Side-chain changes in a nanobody modelled against a DRTGG domain

The target was a DRTGG domain-containing protein from a Spirochaetaceae bacterium.

Target sequence: MTVEEIVKIVNGSIVTSTDISHNHAVSYGFASDLMSDVLTVTADQVLLITGLSNAQTVRTAMMSDIHVVLFGRNKKVTAEMRSLAEQNEIVLLSTAYSVFRAAGELYRAGLKPIF

Starting nanobody, numbered sequentially along the chain: QVQLVESGGGLVQAGDSLRLSCAASGRTSEDFAEGWFRQALGKEREFVAVIIPDLDFTYYTDSVKGRFTISRDNAKNTVYLQMNSLKPEDTAVYYCARGVIRRRFPFFEASKYDYWGQGTQVTVSS

Computed backbone of the complex, before any changes:
Amino acid sequence: MTVEEIVKIVNGSIVTSTDISHNHAVSYGFASDLMSDVLTVTADQVLLITGLSNAQTVRTAMMSDIHVVLFGRNKKVTAEMRSLAEQNEIVLLSTAYSVFRAAGELYRAGLKPIF
Amino acid sequence: QVQLVESGGGLVQAGDSLRLSCAASGRTSEDFAEGWFRQALGKEREFVAVIIPDLDFTYYTDSVKGRFTISRDNAKNTVYLQMNSLKPEDTAVYYCARGVIRRRFPFFEASKYDYWGQGTQVTVSS
């Protein structure tokens, strides 16, 4: 599943530079606001779906080698978050959907669970 | 530029407790994962526990969960490993380590850590 497909499915937007968006496809989804659980994820091609929009979420994604993060409920994405994500090849996405709705629509569209 | 010194090892009996300390010296602005690893005679170094203060995160290998507790004293720049209900299988040289937080940092892999202490021997007799 490509970044463009994700954005269409959740009626979202890309909030980082589009230059990196074309290189990161995902096969798995992981929805969590608990960053300690995210740090234990070792699978590749994971989309993180979360309502926790802060710099620590971007650092957690970096440590777990997650390249695509979707923020629910139009949470603010700061310039600090965008800069950190772009420096580490991480695409940040935003949607008005809740985490549950975004995860449900993506699951229906074929995104696989990790656990 | 960062030096780590373990202390608190020794010889104890099964069921006893020990507290290991890892004092850090040297100055840095970097954020670290701070871990404990152990190496039994004739075995490879294995992950025991980690603390990542910036993420309010701790994690333990399965064999020590519920018995060991990692903690940090920021004022002393020291990490502790409280080891309760010790077993003969816990016998090893215990090393503290620091890894600079970066992309692709699996906290359980010793090869990803940048700074290491000299080790302290823990021996648990039956």
């Amino acid at each position: 599943m490509t970044v463009e497909e994700i954005v269409k499915i959740v009626n979202g937007s890309i909030v980082t530079s589009t230059d990196i968006s074309h290189n990161h496809a995902v096969s798995y989804g992981f929805a969590s606001d608990l960053m300690s659980d995210v740090l234990t994820v070792t699978a590749d091609q994971v989309l993180l779906i979360t309502g926790l929009s802060n710099a620590q979420t971007v650092r957690t994604a970096m440590m777990s080698d997650i390249h695509v993060v979707l923020f629910g409920r139009n949470k603010k994405v700061t310039a600090e978050m965008r800069s950190l994500a772009e420096q580490n090849e991480i695409v940040l996405l935003s949607t008005a959907y809740s985490v549950f709705r975004a995860a449900g629509e993506l699951y229906r569209a074929g995104l696989k669970p990790i656990f | 530029q960062v030096q780590l010194v373990e202390s608190g090892g020794g010889l104890v009996q099964a069921g006893d407790s020990l507290r290991l300390s890892c004092a850090a010296s040297g100055r840095t602005s970097e954020d670290f994962a701070e871990g404990w690893f152990r190496q039994a005679l004739g075995k490879e170094r294995e992950f025991v526990a980690v603390i990542i203060p910036d993420l309010d995160f701790t994690y333990y290998t399965d064999s020590v969960k519920g018995r060991f507790t990692i903690s940090r004293d920021n004022a002393k720049n020291t990490v502790y490993l409280q080891m309760n209900s010790l077993k003969p299988e816990d016998t090893a040289v215990y090393y503290c380590a620091r890894g600079v937080i970066r992309r692709r940092f699996p906290f359980f892999e010793a090869s990803k850590y940048d700074y290491w202490g000299q080790g302290t021997q823990v021996t648990v007799s039956s």

All structures and binding outcomes here were predicted by computer, not measured.

The first mutant changed tyrosine 59 to valine in the binder's CDR2, and its predicted grip was looser than that of the starting design, which served as the reference. Tyr59 had rested against Thr40 on a target helix. The valine mutant could not be placed with confidence, so its contacts were unknown, but a short side chain may have failed to reach that threonine.

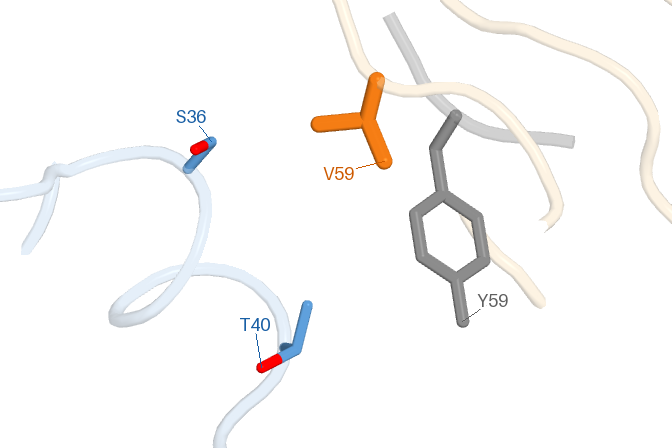
Tyrosine 59 to valine near target Ser36 and Thr40, with the old side chain gray, the new one orange and the target's residues blue. Only one of the repeated predictions is pictured each time, with dashes for its possible hydrogen bonds; some don't hold up in repeat predictions, and the text doesn't count them.

Changing arginine 103 to tyrosine, in CDR3, weakened the modelled interface. The arginine had lain against the target's Met62 and Asn88, and the mutant found no reliable binding position. A rigid ring may have been a poor substitute for a flexible, charged chain.

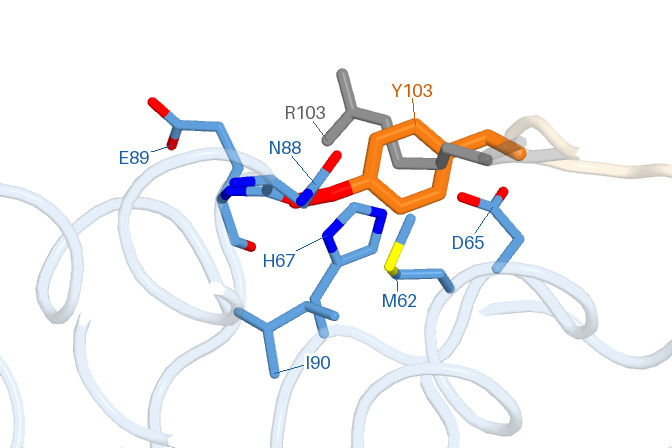
Arginine 103 to tyrosine, with target Met62, Asp65, His67 and Asn88.

With arginine 102 changed to aspartate in CDR3, the predicted affinity trailed that of the reference. Arg102 had only grazed target Met62 and Met63, and the mutant's placement was uncertain, so the contacts did not explain the loss.

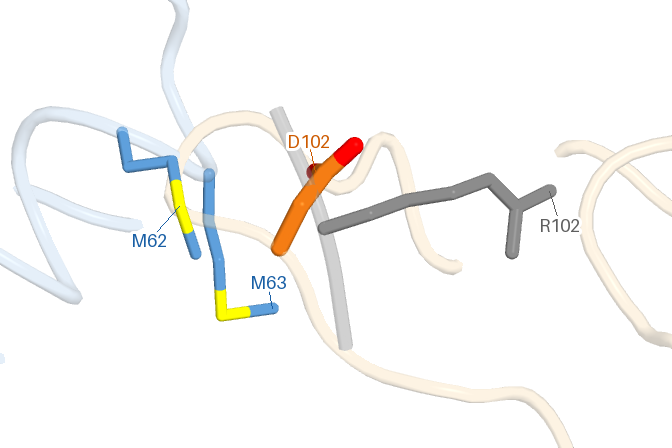
Arginine 102 to aspartate, laid onto the reference pose near target Met62 and Met63.

Where phenylalanine 57 in CDR2 was changed to glycine, the computed affinity slipped. The ring had covered Ser36 and Leu39 on a target helix. No dependable pose emerged, but glycine, having no side chain, presumably left the nonpolar leucine exposed and may also have loosened the binder's backbone.

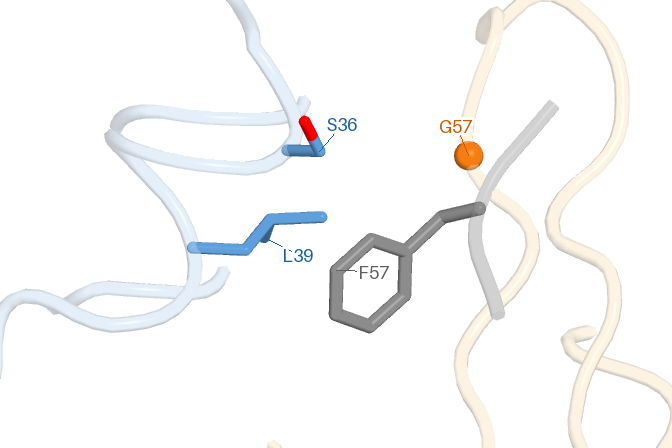
Phenylalanine 57 to glycine, with target Ser36 and Leu39.

The mutant changing arginine 103 to tryptophan had a looser predicted grip than the reference. Nothing could be reliably modelled in place of the arginine's contacts with target Met62 and Asn88. Both aromatic replacements had now fared worse, suggesting that this site favored flexibility, positive charge or both.

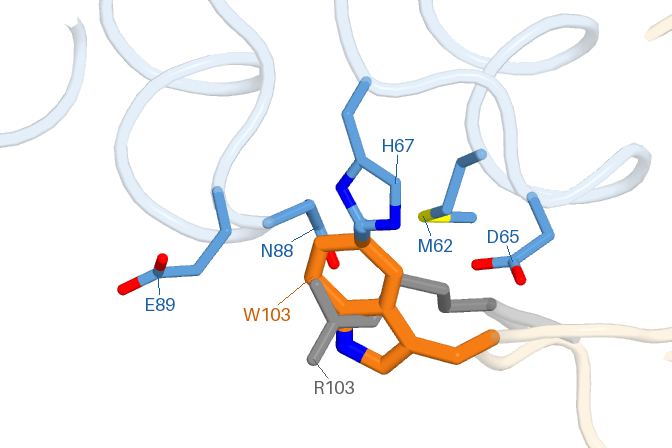
Arginine 103 to tryptophan, with target Met62, Asp65, His67 and Asn88.

The next mutant combined phenylalanine 57 to asparagine, arginine 102 to lysine, arginine 104 to lysine and phenylalanine 105 to isoleucine, and the model indicated a weaker interface. In the reference, Arg104 of CDR3 formed a salt bridge with target Asp65 and a backbone-to-backbone hydrogen bond with Met62. Phe105 made a similar bond to target Met63 and lay against it. The changes kept the positive charges but removed aromatic rings from beside target Leu39 and Met63. The mutant had no trustworthy pose, and no single change could be blamed.

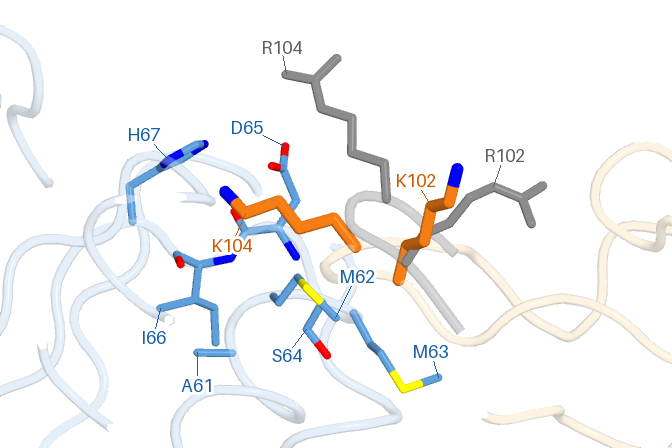
Arginine 104 to lysine and arginine 102 to lysine, laid onto the reference pose near target Met62, Met63 and Asp65.

Aspartate 54 to glutamine, tyrosine 59 to serine, arginine 102 to tyrosine and arginine 104 to serine together conferred a predicted affinity below that of the reference. Asp54, in CDR2, had merely brushed target Gln56. Serine could neither offer the charge that Arg104 presented to target Asp65 nor match the bulk of Tyr59 against Thr40. Either loss may have mattered, but the pose was uncertain and the effects could not be separated.

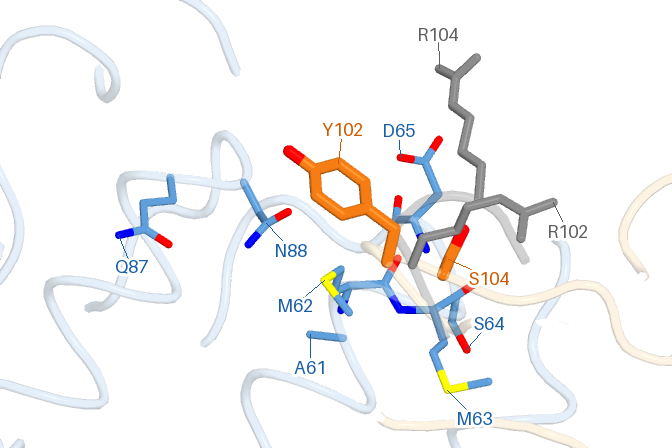
Arginine 104 to serine and arginine 102 to tyrosine, laid onto the reference pose near target Met62, Met63 and Asp65.

Where aspartate 54 to phenylalanine, leucine 55 to isoleucine, phenylalanine 57 to methionine and phenylalanine 108 to tryptophan were combined, the computed affinity climbed. Unlike the aspartate, Phe54 settled against target Arg59, Met62 and Met63, whose long side chains offered good surfaces for a ring. Leu55 had touched target Leu39 and Gln56, whereas Ile55 met Leu39, Arg59 and Met63 and hydrogen-bonded to Gln56 through its backbone. Met57 kept the contacts with target Ser36 and Leu39. In CDR3, Trp108 lay on target Thr40, where Phe108 had lain on Thr42.

The binder's Arg103 lost its contact with target Met62, and Arg104 lost its backbone bond to the same residue. Broader nonpolar packing probably outweighed these losses, although no change could be credited alone. This mutant became the reference.

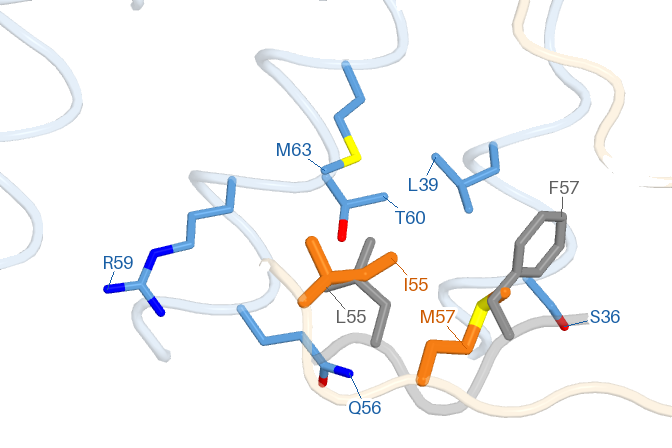
Leucine 55 to isoleucine and phenylalanine 57 to methionine, with target Ser36, Leu39, Gln56, Arg59 and Met63.

Changing phenylalanine 54 to histidine gave a looser predicted grip. The phenyl ring had covered target Arg59, Met62 and Met63, and the mutant could not be positioned reliably. Histidine's smaller, more polar ring was probably a poorer partner for the methionines.

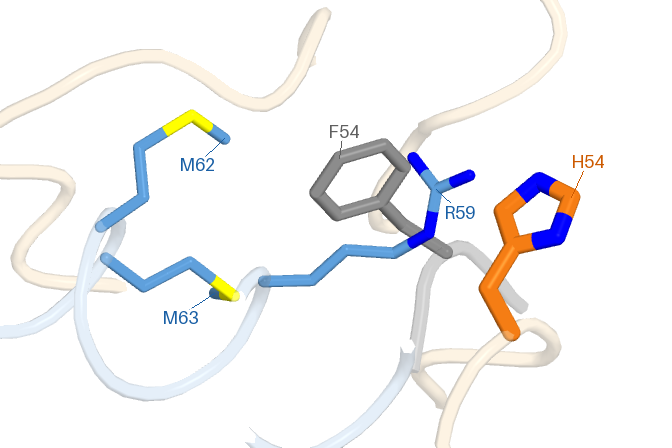
Phenylalanine 54 to histidine, with target Arg59, Met62 and Met63.

According to the model, changing arginine 104 to lysine left the interface about as strong as before. In this reference, the arginine lay against Thr42 and paired with Asp44 in a target loop. Lysine kept that salt bridge, hydrogen-bonded to the backbone of Thr42, touched target Asp65 and made a backbone-to-backbone bond with Met63. Either positive side chain appeared to suit this acidic patch, and the arginine was retained.

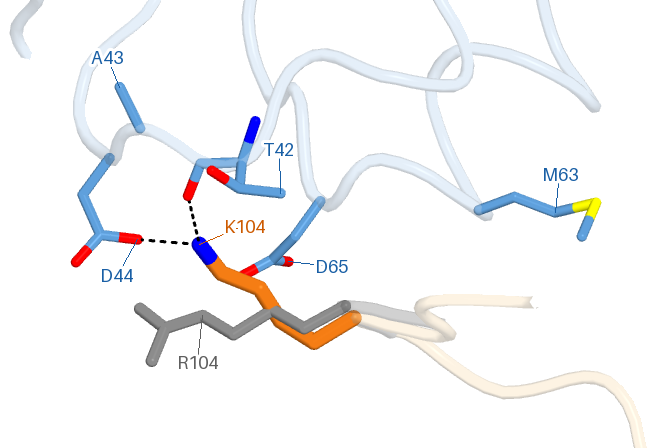
Arginine 104 to lysine, with the old binder laid onto the new pose near target Thr42, Asp44, Met63 and Asp65.

The predicted affinity conferred by changing tyrosine 59 to threonine roughly equalled that of the reference. Tyr59 now rested on target Ser36 rather than Thr40, and threonine kept that contact. The ring thus seemed dispensable here, and the earlier loss with the similarly sized valine may have reflected the starting design's different seating. The change was not carried forward.

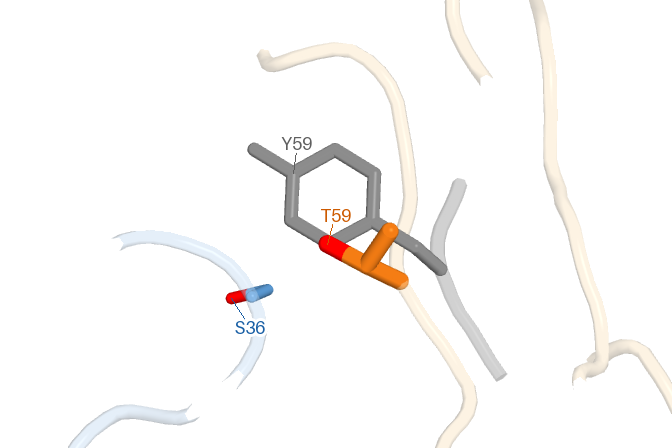
Tyrosine 59 to threonine, with target Ser36.

Where phenylalanine 54 was changed to arginine, the computed affinity fell steeply. No convincing pose replaced the ring's packing on target Arg59, Met62 and Met63. A positive charge beside Arg59 was likely to be repelled, and it offered little to the methionines.

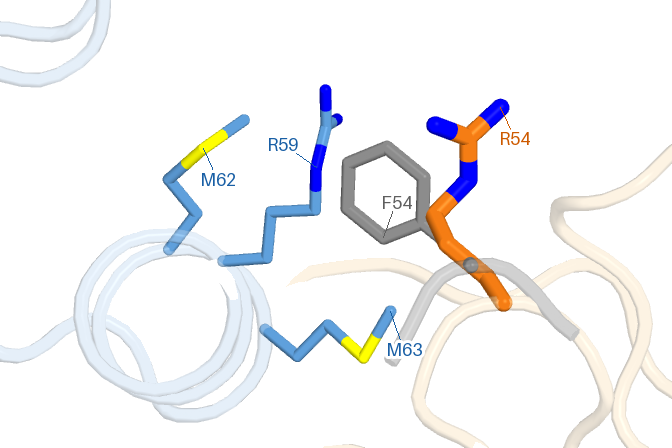
Phenylalanine 54 to arginine, with target Arg59, Met62 and Met63.

The mutant changing tyrosine 59 to leucine had a tighter predicted grip. Leucine touched target Ser36 as tyrosine had, while the binder's nearby Met57 gained a contact with target Met35. Longer than valine or threonine but less bulky than tyrosine, leucine may have let this part of CDR2 settle more closely on the helix. This mutant became the reference.

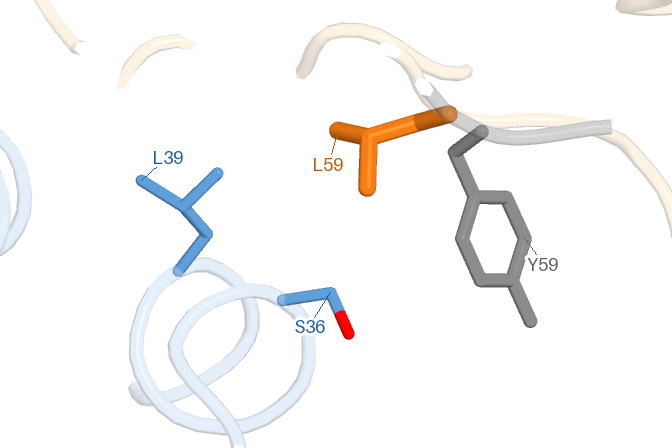
Tyrosine 59 to leucine, with target Ser36 and Leu39.

Changing arginine 104 to lysine in this new background left the modelled interface essentially as strong. Here the arginine formed salt bridges with both Asp44 and Asp65 of the target. Lysine preserved the bridge to Asp44 and the hydrogen bonds to the backbone of Thr42 and Met63, and still touched Asp65 without pairing with it. The lost bridge had no evident cost, and Arg104 stayed.

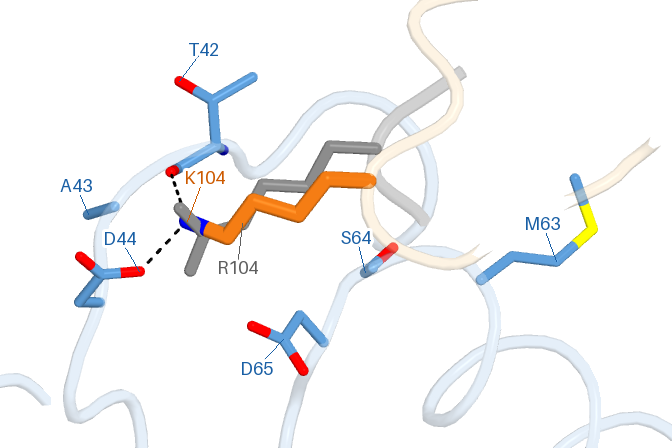
Arginine 104 to lysine, with target Thr42, Asp44, Met63 and Asp65.

With proline 106 changed to lysine in CDR3, the predicted affinity far exceeded that of the reference. Proline had made no lasting contact, whereas lysine lay against target Thr42, and the binder's Arg104 gave up its hydrogen bond to that residue's backbone. This exchange hardly accounted for so large a gain. Removing proline may have freed the loop, or the added charge may have suited the acidic surface nearby. The mutant became the reference.

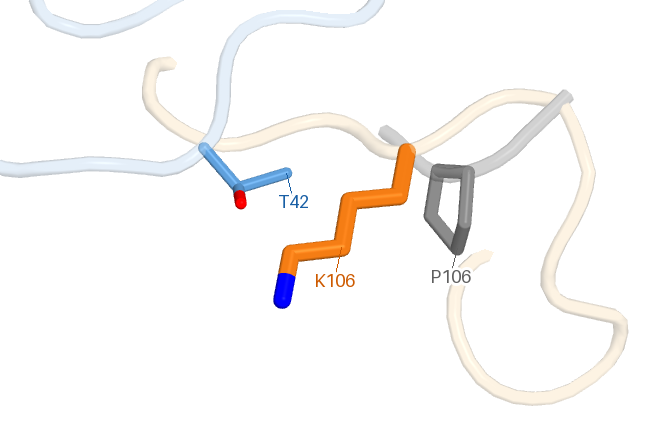
Proline 106 to lysine, with target Thr42.

Where phenylalanine 54 was changed to tyrosine, the computed affinity rose. Both rings lay on target Arg59, Met62 and Met63, so the contacts did not reveal the cause. Tyrosine kept the broad aromatic face that histidine and arginine lacked, and its hydroxyl may have suited the polar edge of the patch. This change was carried into the reference.

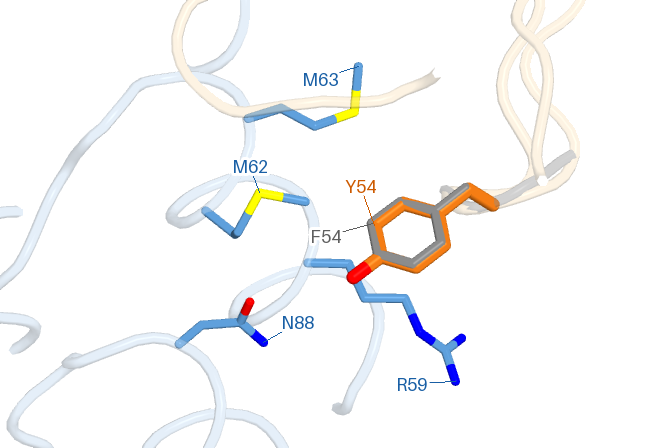
Phenylalanine 54 to tyrosine, with target Arg59, Met62, Met63 and Asn88.

The mutant changing arginine 102 to tyrosine had a much looser predicted grip and was set aside. Both side chains only skimmed target Met62 and Met63, leaving the loss unexplained by contacts. Since aspartate had also fared worse, Arg102 may have contributed through its charge or by supporting the shape of CDR3.

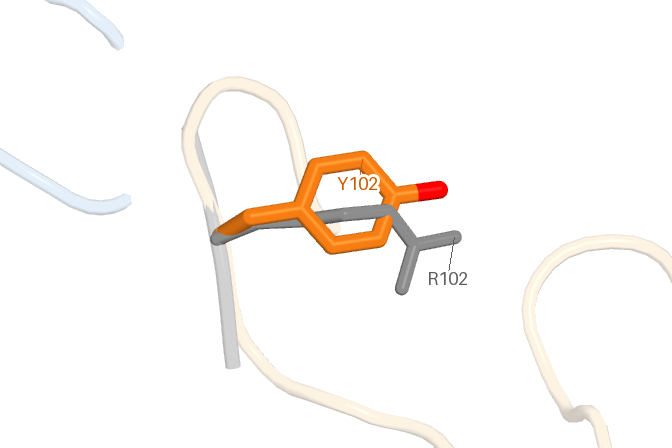
Arginine 102 to tyrosine, with no target residue near enough to be drawn.

Changing tyrosine 54 to arginine greatly weakened the modelled interface. The arginine still touched target Arg59, bringing like charges together, but no longer covered Met62 and Met63. Elsewhere, the binder's Ile55 gained packing on target Gln56 and Met57 on Leu39, but Ile55 lost Met63, Arg104 lost its salt bridge to Asp44, and Lys106 lost Thr42. Repulsion and the missing ring appeared to have unsettled both loops, and Tyr54 was retained.

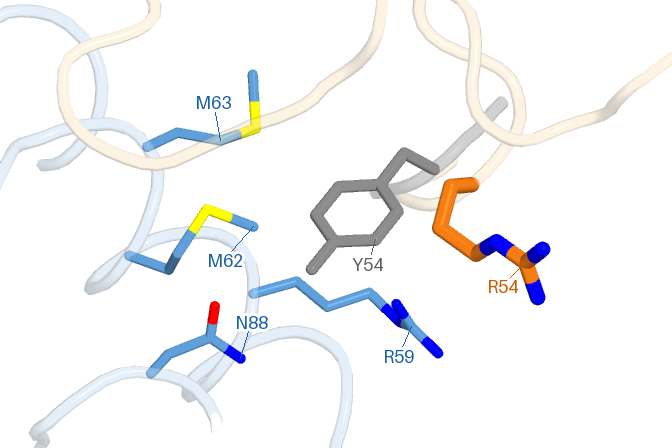
Tyrosine 54 to arginine, with target Arg59, Met62, Met63 and Asn88.

The best design overall differed from the start by aspartate 54 to tyrosine, leucine 55 to isoleucine, phenylalanine 57 to methionine, tyrosine 59 to leucine, proline 106 to lysine and phenylalanine 108 to tryptophan. It was predicted to bind far better than the starting nanobody, with a confidently modelled interface.

Its sequence: QVQLVESGGGLVQAGDSLRLSCAASGRTSEDFAEGWFRQALGKEREFVAVIIPYIDMTLYTDSVKGRFTISRDNAKNTVYLQMNSLKPEDTAVYYCARGVIRRRFKFWEASKYDYWGQGTQVTVSS

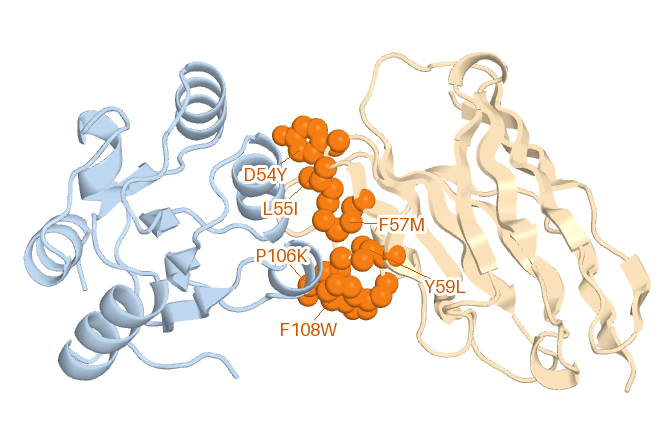
The whole final complex, with the target pale blue, the binder pale orange and the side chains that differ from the start as orange spheres.

The predictions favored a binder that covered the target's helices with nonpolar side chains and met its acidic loops with positive ones. Target Met63 lay at the center, contacted by the binder's Ile52, Tyr54, Ile55, Ile101 and Phe105. Position 54 did best with a large aromatic ring, especially tyrosine, over target Arg59, Met62 and Met63. Along the target's Met35 to Thr42 stretch, leucine was preferred at binder position 59, accompanied by Ile55, Met57, Phe107 and Trp108, whose individual contributions were not isolated.

In CDR3, the predictions favored arginine or lysine at 104, facing target Asp44 and Asp65, and lysine over proline at 106. They also favored keeping Arg103, which in the best design paired with target Asp65 and hydrogen-bonded to the backbone of Asn88, and Arg102, despite its slight contact. They disfavored histidine and especially arginine at 54, glycine at 57, aromatic rings at 103, and aspartate or tyrosine at 102.